The binder covered a surface of helices, adjoining loops and a short stretch of strand on a CoA-binding protein from Bacteriovoracaceae, whose sequence here may represent a single domain. All structures and binding changes were predicted by computation, not observed in experiments.

Target sequence: MKVVVFGYSENPERYSNMAANLLHDYKHEVVTINPRQEEELKKINTTFHTLTLYVNPQISDKYQDLLLSSKPKRVIFNPGTENPALEKKFEAQGAEVVIGCTLVMLRTQQFD

Starting antibody Fv: VH: EVQLQQSGPELVQPGASVKISCKTSGYSILSFFMHWVKQSHGKSLEWIGGIYASFDIISYKQSFKDKATLTVDKSSSTAYMELNSLTSEDSAVYYCATVEHGYWGQGTLVTVSA VL: DILLTQSPAILSVSPGERVSFSCRASQSVEKFLHWFQQRINGSPRLLIEYVKYRASGIPSRFSGSGSGTDFTLTINSVESEDIADYYCQQLLGTTATFGSGTKLEIK

Structure prediction before any mutation:
């Protein structure tokens, strides 16, 4: 499926980097977005299935209109990204909201 | 900062049960696959089982299936392991851990007296 | 059950030497293999995730390699603080296994 990794880092020691690589190894189409590079935000203007968040609540609040307008079918809140208000807004759109870890979901076959 | 705080040491008699707690702070307990690990004195690490509360997954090593019971209380953000029918072979340090994220509890010493 | 065999049981080296730890799985664990360090009286410490990715704060002298059934942890130049037990762990699916460990000693 097509997956947006929001909060991507080029640093291989960061979980967003590991997640993007493992998603690719599992044959998903991966779109990576580093929100600190504003030109990358345009990449969310595509049809995709799953949004996986690797940003703290301050950053997801800052970009909440952009994230909500992308209309993902599923949103994954990875460790440290929990944002109850945003979770409820995605649920109200009909998105599946997951509190979990993308890396664990992949290895336990809970991602597909 | 994530911390896994385990309950204190237990001195118990053979045949008793013990319930070890592991309180998660910092992040949601739902974010983690929580592992439980046994280490007898001077011995290697032995995986007991794990629980992924977000997906209602509970998994045990076969040899611990009738020994250990894993639960999570989401409201208190606390994982539990109950060990039943204790014998001297159950004397060990027990850890909770989010292995994939590198967070380990401080360990709980269980001593089963003769 | 997936068995992890670590060899040797003890490695004895001098400071500054390169050392390698072997971990062999009884069947493929794909990329779901991690390495841990445990110093005396300490909790285990995550070193390497998914074969080759150093955990946060781990010195660059630690690296991992391998695939499928054969895995290696390497310390490029051993320091005295590296005295510890080293464990591999497989995480394929919902179960896990630890290897028996390799003790690192400094001559």
């Amino acid at each position: 499926m097509k997956v947006v990794v929001f909060g991507y880092s080029e640093n291989p020691e960061r979980y967003s980097n590991m997640a993007a690589n493992l998603l690719h190894d599992y044959k998903h189409e991966v779109v990576t977005i580093n929100p600190r590079q504003e030109e990358e935000l345009k990449k969310i203007n595509t049809t995709f299935h799953t949004l996986t968040l690797y940003v703290n609540p301050q950053i997801s609040d800052k970009y909440q209109d952009l994230l909500l307008s992308s209309k993902p079918k599923r949103v994954i809140f990875n460790p440290g990204t929990e944002n109850p208000a945003l979770e409820k807004k995605f649920e109200a759109q009909g998105a599946e909201v997951v509190i979990g870890c993308t890396l664990v979901m992949l290895r336990t076959q809970q991602f597909d | 900062e994530v911390q896994l705080q385990q309950s204190g040491p237990e001195l118990v008699q053979p045949g008793a049960s013990v319930k070890i707690s592991c309180k998660t702070s910092g992040y949601s307990i739902l974010s983690f696959f929580m592992h439980w690990v046994k280490q007898s004195h001077g011995k290697s690490l032995e995986w007991i089982g794990g629980i992924y509360a977000s997906f209602d997954i509970i998994s045990y090593k076969q040899s611990f299936k009738d020994k250990a019971t894993l639960t999570v209380d989401k409201s208190s953000s606390t994982a539990y392991m109950e060990l039943n029918s204790l014998t001297s072979e159950d004397s060990a340090v027990y850890y909770c851990a989010t292995v994939e994220h590198g967070y380990w509890g401080q360990g709980t010493l269980v001593t089963v007296s003769a | 059950d997936i068995l992890l065999t670590q060899s040797p049981a003890i490695l004895s080296v001098s400071p500054g030497e390169r050392v390698s730890f072997s971990c062999r799985a009884s069947q493929s664990v794909e990329k779901f293999l991690h390495w841990f360090q445990q110093r005396i009286n300490g909790s285990p410490r995550l070193l390497i995730e998914y074969v080759k990715y150093r955990a946060s704060g781990i010195p660059s002298r630690f690296s991992g390699s391998g695939s499928g059934t054969d895995f290696t942890l390497t310390i490029n130049s051993v320091e005295s603080e590296d005295i510890a037990d080293y464990y591999c762990q497989q995480l394929l699916g919902t179960t896990a296994t630890f290897g028996s460990g390799t003790k690192l000693e400094i001559k």

Binder residues are prefixed HC (heavy chain) or LC (light chain) and numbered sequentially along each chain, rather than by an antibody scheme; unprefixed residues belong to the target. Initially, the HC covered the P79–E82 loop and much of the V98–Q110 segment, while the LC lay over P12–Y26 and L103. Both chains met Y15, R107 and T108.

## Round 1

With HC I57L/V99E and LC L33F, predicted binding improved relative to the starting design. In CDR-H3, HC V99 had made no steady contact, whereas glutamate packed against V104 and R107 and formed a salt bridge with the latter. HC L57 touched T108 instead of Q110, and LC 33 remained out of contact. The new charge pair was a plausible source of the gain, although no change was isolated. This variant became the current lead.

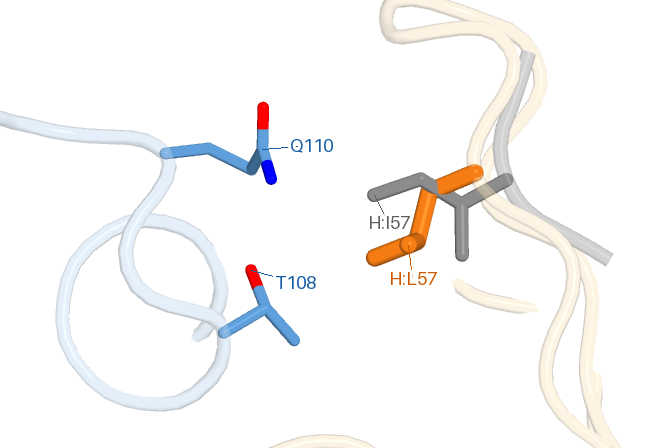
HC I57L near target T108 and Q110, with the old side chain gray, the new one orange and target residues blue. Each close-up shows one of several predicted models, with close polar atoms joined by dashes; only those that persist from model to model count as bonds in the text.

## Round 2

HC E99D with LC L91I/T94Y, compared with the current lead, left the lead with a large predicted advantage. The shorter HC D99 kept the salt bridge but no longer packed against R107. In CDR-L3, LC I91 retained leucine's contacts with R107, and LC Y94 added a hydrogen bond to the T108 backbone. The contacts explained little of so large a loss.

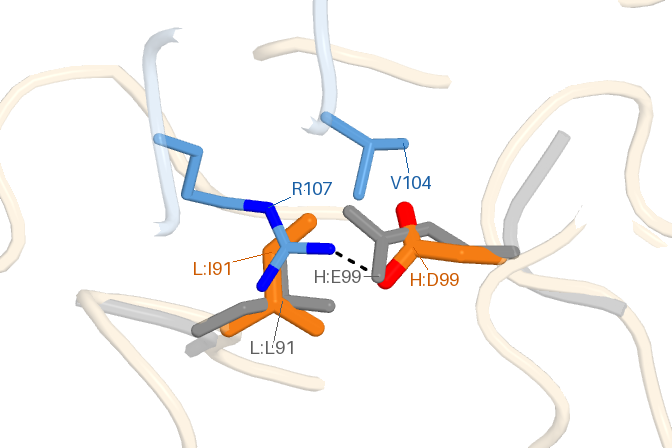
HC E99D and LC L91I with target V104 and R107.

## Round 3

After HC S54T and LC L91F, the binder showed a large loss in predicted affinity against the current lead. HC T54 still hydrogen-bonded to the I99 backbone, and LC F91 still engaged R107. Elsewhere, however, HC E99 lost V104, HC E100 lost P79 and LC F32 lost Y26, suggesting that the added bulk unsettled the fit.

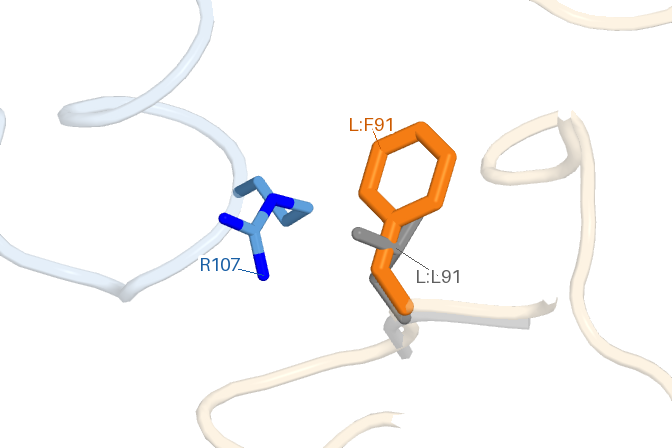
LC L91F beside target R107.

## Round 4

The set HC L30T/S31R with LC R54T was predicted to underperform the current lead by a wide margin. In CDR-H1, HC L30 had packed against I99, which the smaller, polar threonine only grazed. HC R31 replaced serine's hydrogen bond to E82 with a salt bridge, while LC T54 gave up the salt bridge to E13. The new charge pair apparently could not offset the other effects.

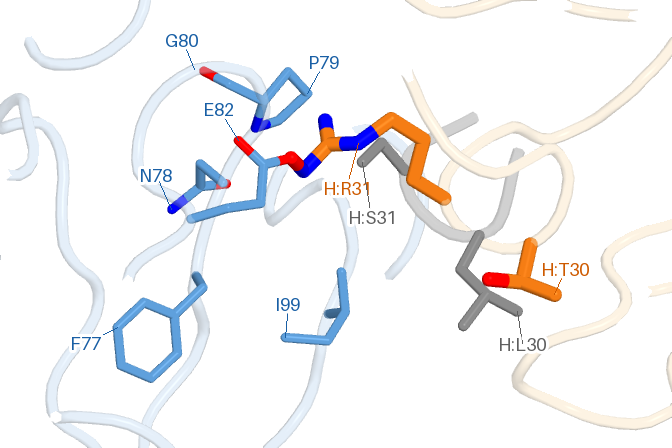
HC S31R/L30T with target F77, N78, P79, G80, E82 and I99.

## Round 5

With HC E99D and LC T94Y, predicted binding deteriorated relative to the current lead. Aspartate again kept the R107 salt bridge without glutamate's packing there, and LC Y94 rested on T108 as threonine had. This was round 2 without LC L91I, and the milder loss implied that the isoleucine had carried a cost of its own.

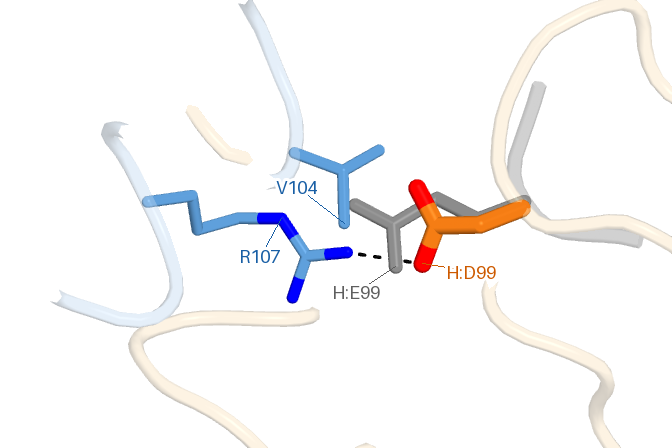
HC E99D with target V104 and R107.

## Round 6

HC F55L/L57V with LC Y53F, set against the current lead, left the predicted advantage with the lead. In CDR-H2, the ring of HC F55 had spanned V98, M105 and Q110; leucine reached only Q110. HC V57 shifted from T108 to Q110, and LC F53 added E13 to the P12 and M18 contacts of tyrosine. Reduced cover of the hydrophobic V98 and M105 was a likely cost.

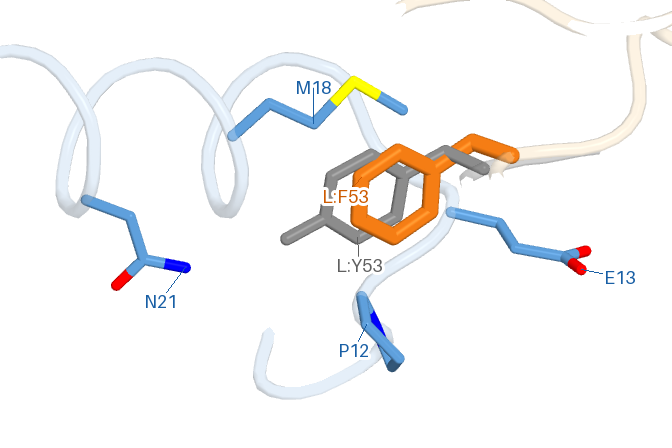
LC Y53F with target P12, E13, M18 and N21.

## Round 7

After HC Y27R and LC Y53F, the binder gained predicted affinity over the current lead. HC R27 kept tyrosine's contact with P79 and exchanged G80 for E82, placing a positive charge near an acidic side chain. In CDR-L2, LC F53 again packed against P12, E13 and M18. Both changes were carried forward, and the result pointed to the HC changes as the likelier liability in round 6.

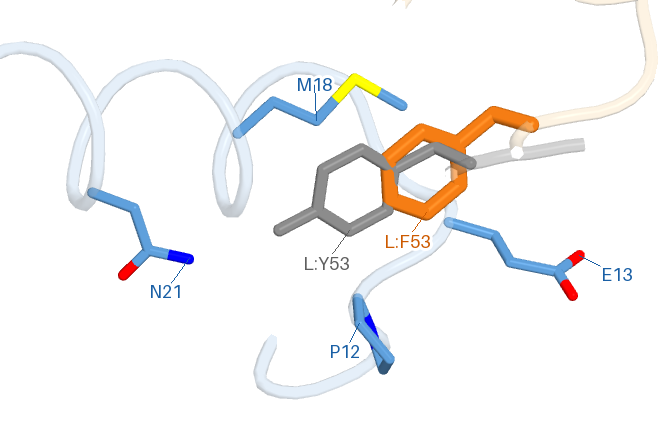
LC Y53F beside target P12, E13, M18 and N21.

## Round 8

The CDR-L1 pair LC E30F/F32Y fell far short of the current lead in predicted binding. LC F30 lost glutamate's hydrogen bond to Y26 and lay against the acidic D25. LC Y32 bonded to Y26 instead and kept R107, but lost phenylalanine's contact with L22. A hydroxyl may have suited that greasy spot poorly, though either change could have been responsible.

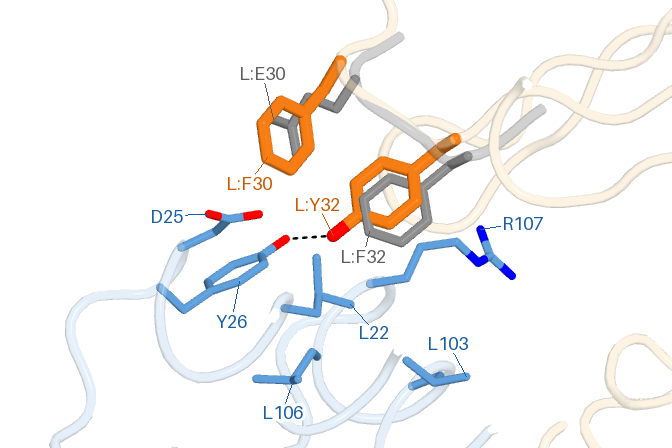
LC F32Y/E30F with target L22, D25, Y26, L103, L106 and R107.

## Round 9

With HC L30I/F55N, predicted binding deteriorated sharply relative to the current lead. HC I30 preserved the packing on I99, but the small, polar HC N55 left V98 and M105 and scarcely reached Q110. As in round 6, the loss was consistent with a need for a large nonpolar ring at HC 55.

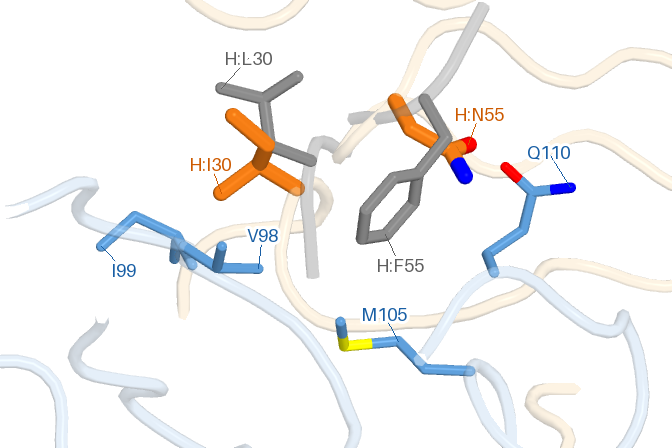
HC F55N/L30I with target V98, I99, M105 and Q110.

## Round 10

HC R27Y with LC R54N versus the current lead was roughly a tie in predicted binding, and the lead was kept. HC Y27 returned to P79 and G80, leaving E82. LC R54 had no steady contact in the lead, and asparagine only brushed E13. Unless the two effects cancelled, neither arginine was essential.

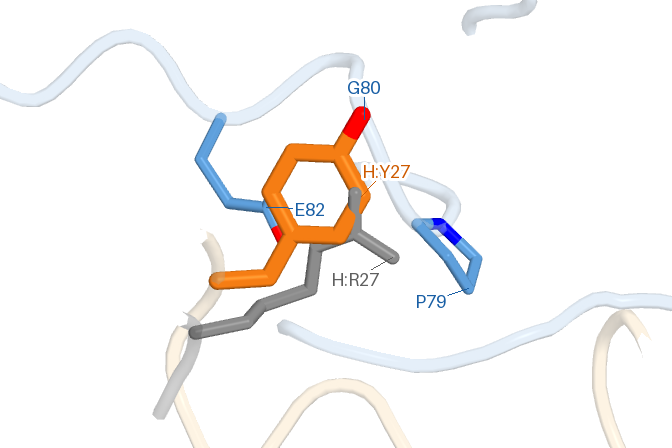
HC R27Y with target P79, G80 and E82.

## Round 11

After HC F55H and LC Y50M, predicted affinity dropped far below that of the current lead. The smaller, more polar ring of HC H55 kept M105 and Q110 but missed V98. LC Y50 had packed against M18 and L103, whereas methionine made only marginal contact with M18. Both changes uncovered hydrophobic surface, and their costs could not be separated.

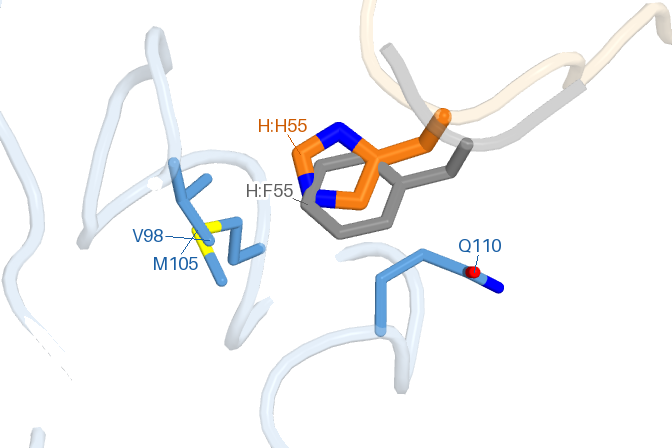
HC F55H with target V98, M105 and Q110.

## Round 12

The set HC R27Y with LC L91D was predicted to underperform the current lead greatly. HC Y27 behaved as in round 10, where it had been tolerated, which implicated LC D91. The aspartate kept leucine's contacts and even added a salt bridge to R107. Burying another carboxylate at an arginine already paired with HC E99 may have cost more than it returned.

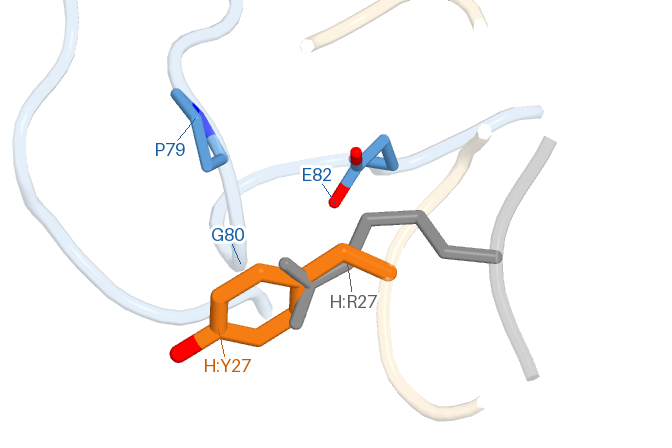
HC R27Y beside target P79, G80 and E82.

## Round 13

With HC S54V/E100I and LC L91I, predicted binding deteriorated greatly relative to the current lead. The variant could not be placed reliably on the target, so its contacts were unknown. In the lead, HC S54 had bonded to the I99 backbone, HC E100 had packed against P79, C101 and V104, and LC L91 had engaged R107. Any of the three β-branched replacements might have disturbed the fit.

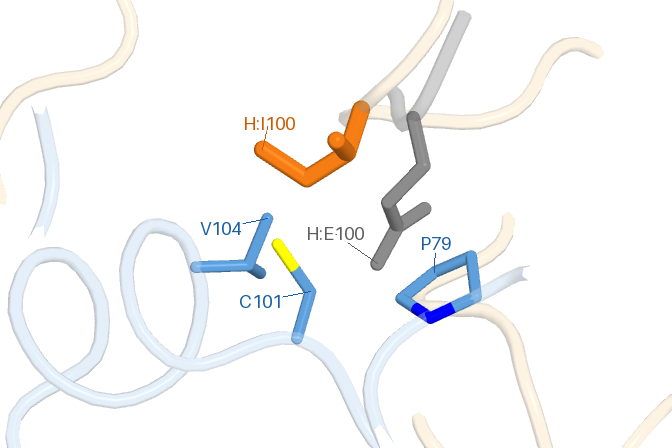
HC E100I, with the variant laid onto the earlier design's pose, near target P79, C101 and V104.

## Round 14

HC S31A with LC T95V came out about even with the current lead in predicted binding, and neither change was retained. HC A31 lost serine's hydrogen bond to E82 and only skimmed P79, E82 and I99. LC V95 lost threonine's faint contact with R107. The hydrogen bond thus appeared dispensable.

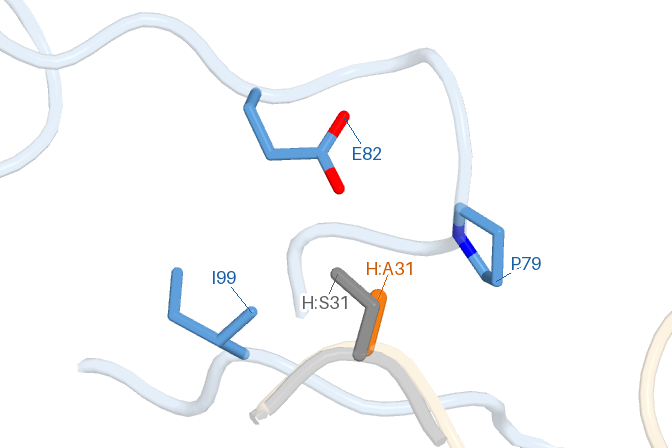
HC S31A with target P79, E82 and I99.

## Round 15

After LC F53I/L91R, the binder showed a large predicted loss of affinity against the current lead. LC I53 kept E13 and M18 but lost P12. LC R91 retained leucine's contacts while setting a positive charge beside R107, and HC E99 stopped packing there. Every variant replacing LC L91 had fared much worse, whatever its charge, suggesting that leucine's shape mattered, although it was never changed alone.

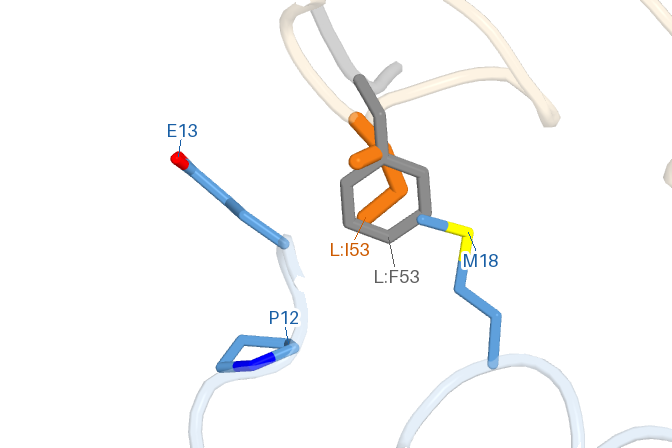
LC F53I with target P12, E13 and M18.

## Round 16

The set HC F33P with LC E49K underperformed the current lead in predicted binding. HC P33 kept V104 but lost phenylalanine's contact with T108, and proline may also have constrained the backbone. At the framework position LC 49, lysine packed against and hydrogen-bonded to Y15 as glutamate had, so the contacts pointed more toward the HC change.

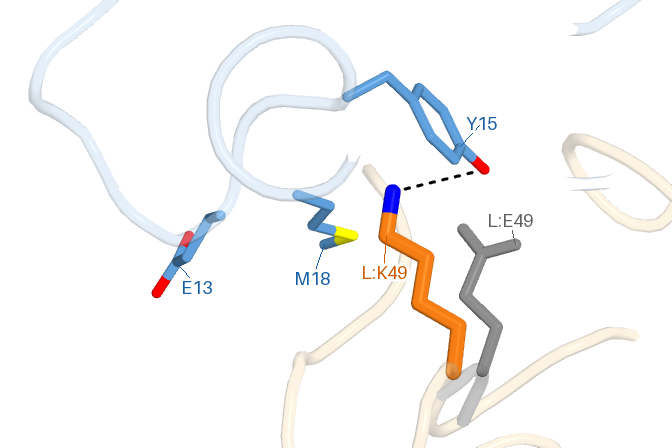
LC E49K with target E13, Y15 and M18.

## Round 17

With HC Y52F/L57F, predicted binding deteriorated severely relative to the current lead, and no dependable pose emerged. In the lead, HC Y52 had hydrogen-bonded to the C101 backbone and packed against V104 and M105, while HC L57 touched T108 and Q110. Loss of the hydroxyl, crowding by the new ring at HC 57, or both could have been responsible.

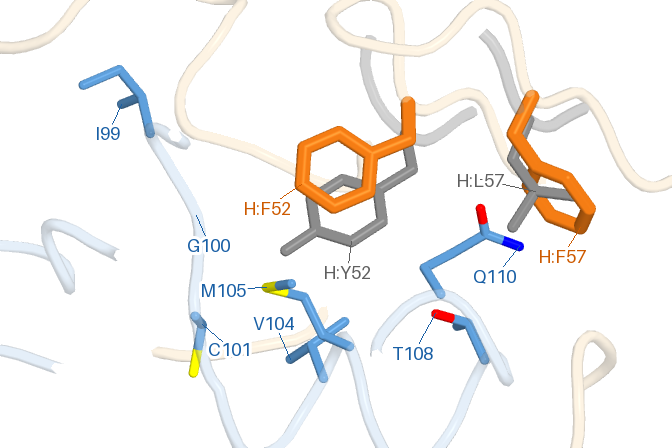
HC Y52F/L57F, with the variant laid onto the earlier design's pose, near target I99, G100, C101, V104, M105, T108 and Q110.

## Round 18

LC E30G/L92V versus the current lead gave the predicted advantage to the variant. LC G30 gave up the hydrogen bond to Y26, and LC V92 lightly touched R107, where leucine had made no steady contact. LC F32 gained packing on L103, while LC L91 lost its backbone hydrogen bond to R107 and HC E99 its packing there. Removing a carboxylate near D25 or letting the loops resettle may have helped, but the contacts gave no clear explanation. Both changes were retained.

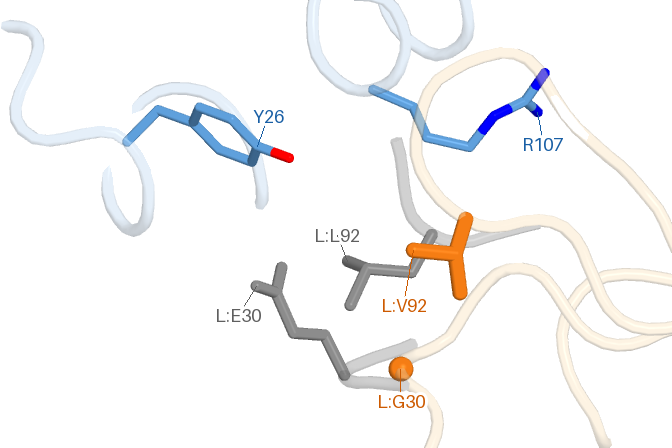
LC E30G/L92V with target Y26 and R107.

## Final design and target preferences

The round 18 variant was the best overall and was predicted to bind far better than the starting design, with a confidently modelled interface. It carried HC Y27R/I57L/V99E and LC E30G/L33F/Y53F/L92V.

Final sequence: VH: EVQLQQSGPELVQPGASVKISCKTSGRSILSFFMHWVKQSHGKSLEWIGGIYASFDLISYKQSFKDKATLTVDKSSSTAYMELNSLTSEDSAVYYCATEEHGYWGQGTLVTVSA VL: DILLTQSPAILSVSPGERVSFSCRASQSVGKFFHWFQQRINGSPRLLIEYVKFRASGIPSRFSGSGSGTDFTLTINSVESEDIADYYCQQLVGTTATFGSGTKLEIK

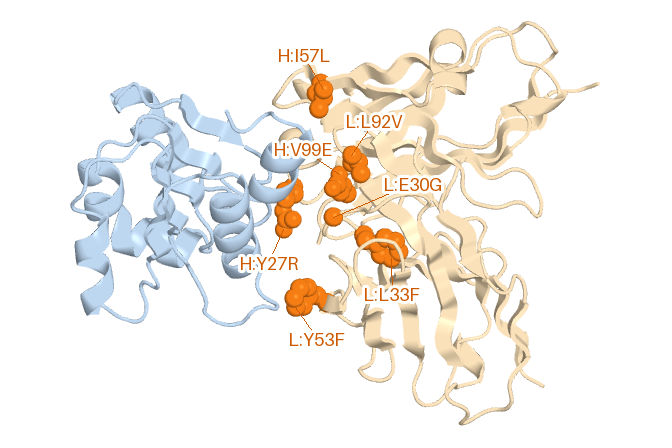
The whole final complex, with the target pale blue, the binder pale orange and side chains that differ from the start as orange spheres.

Because changes always came in groups, preferences at single positions remained inferences. Around R107, the predictions favored a glutamate at HC 99 for the salt bridge, with leucine at LC 91 and phenylalanine at LC 32 packed alongside. They favored aromatic rings over the hydrophobic patches: HC F55 on V98 and M105, HC F33 on V104 and T108, LC Y50 on M18 and L103, and LC F53 on P12 and M18. HC L30 supplied nonpolar cover for I99, and the hydroxyl-bearing HC Y52 and HC S54 bonded to the backbone at C101 and I99.

The edges appeared more permissive. HC 27 accepted tyrosine or arginine, the latter forming a salt bridge with E82 in the final model; HC 31 tolerated alanine, and LC 30 needed no side chain. The predictions argued against shortening HC E99, replacing LC L91, or putting smaller or more polar residues on the hydrophobic patches, and an added salt bridge or hydrogen bond did not by itself ensure better predicted binding.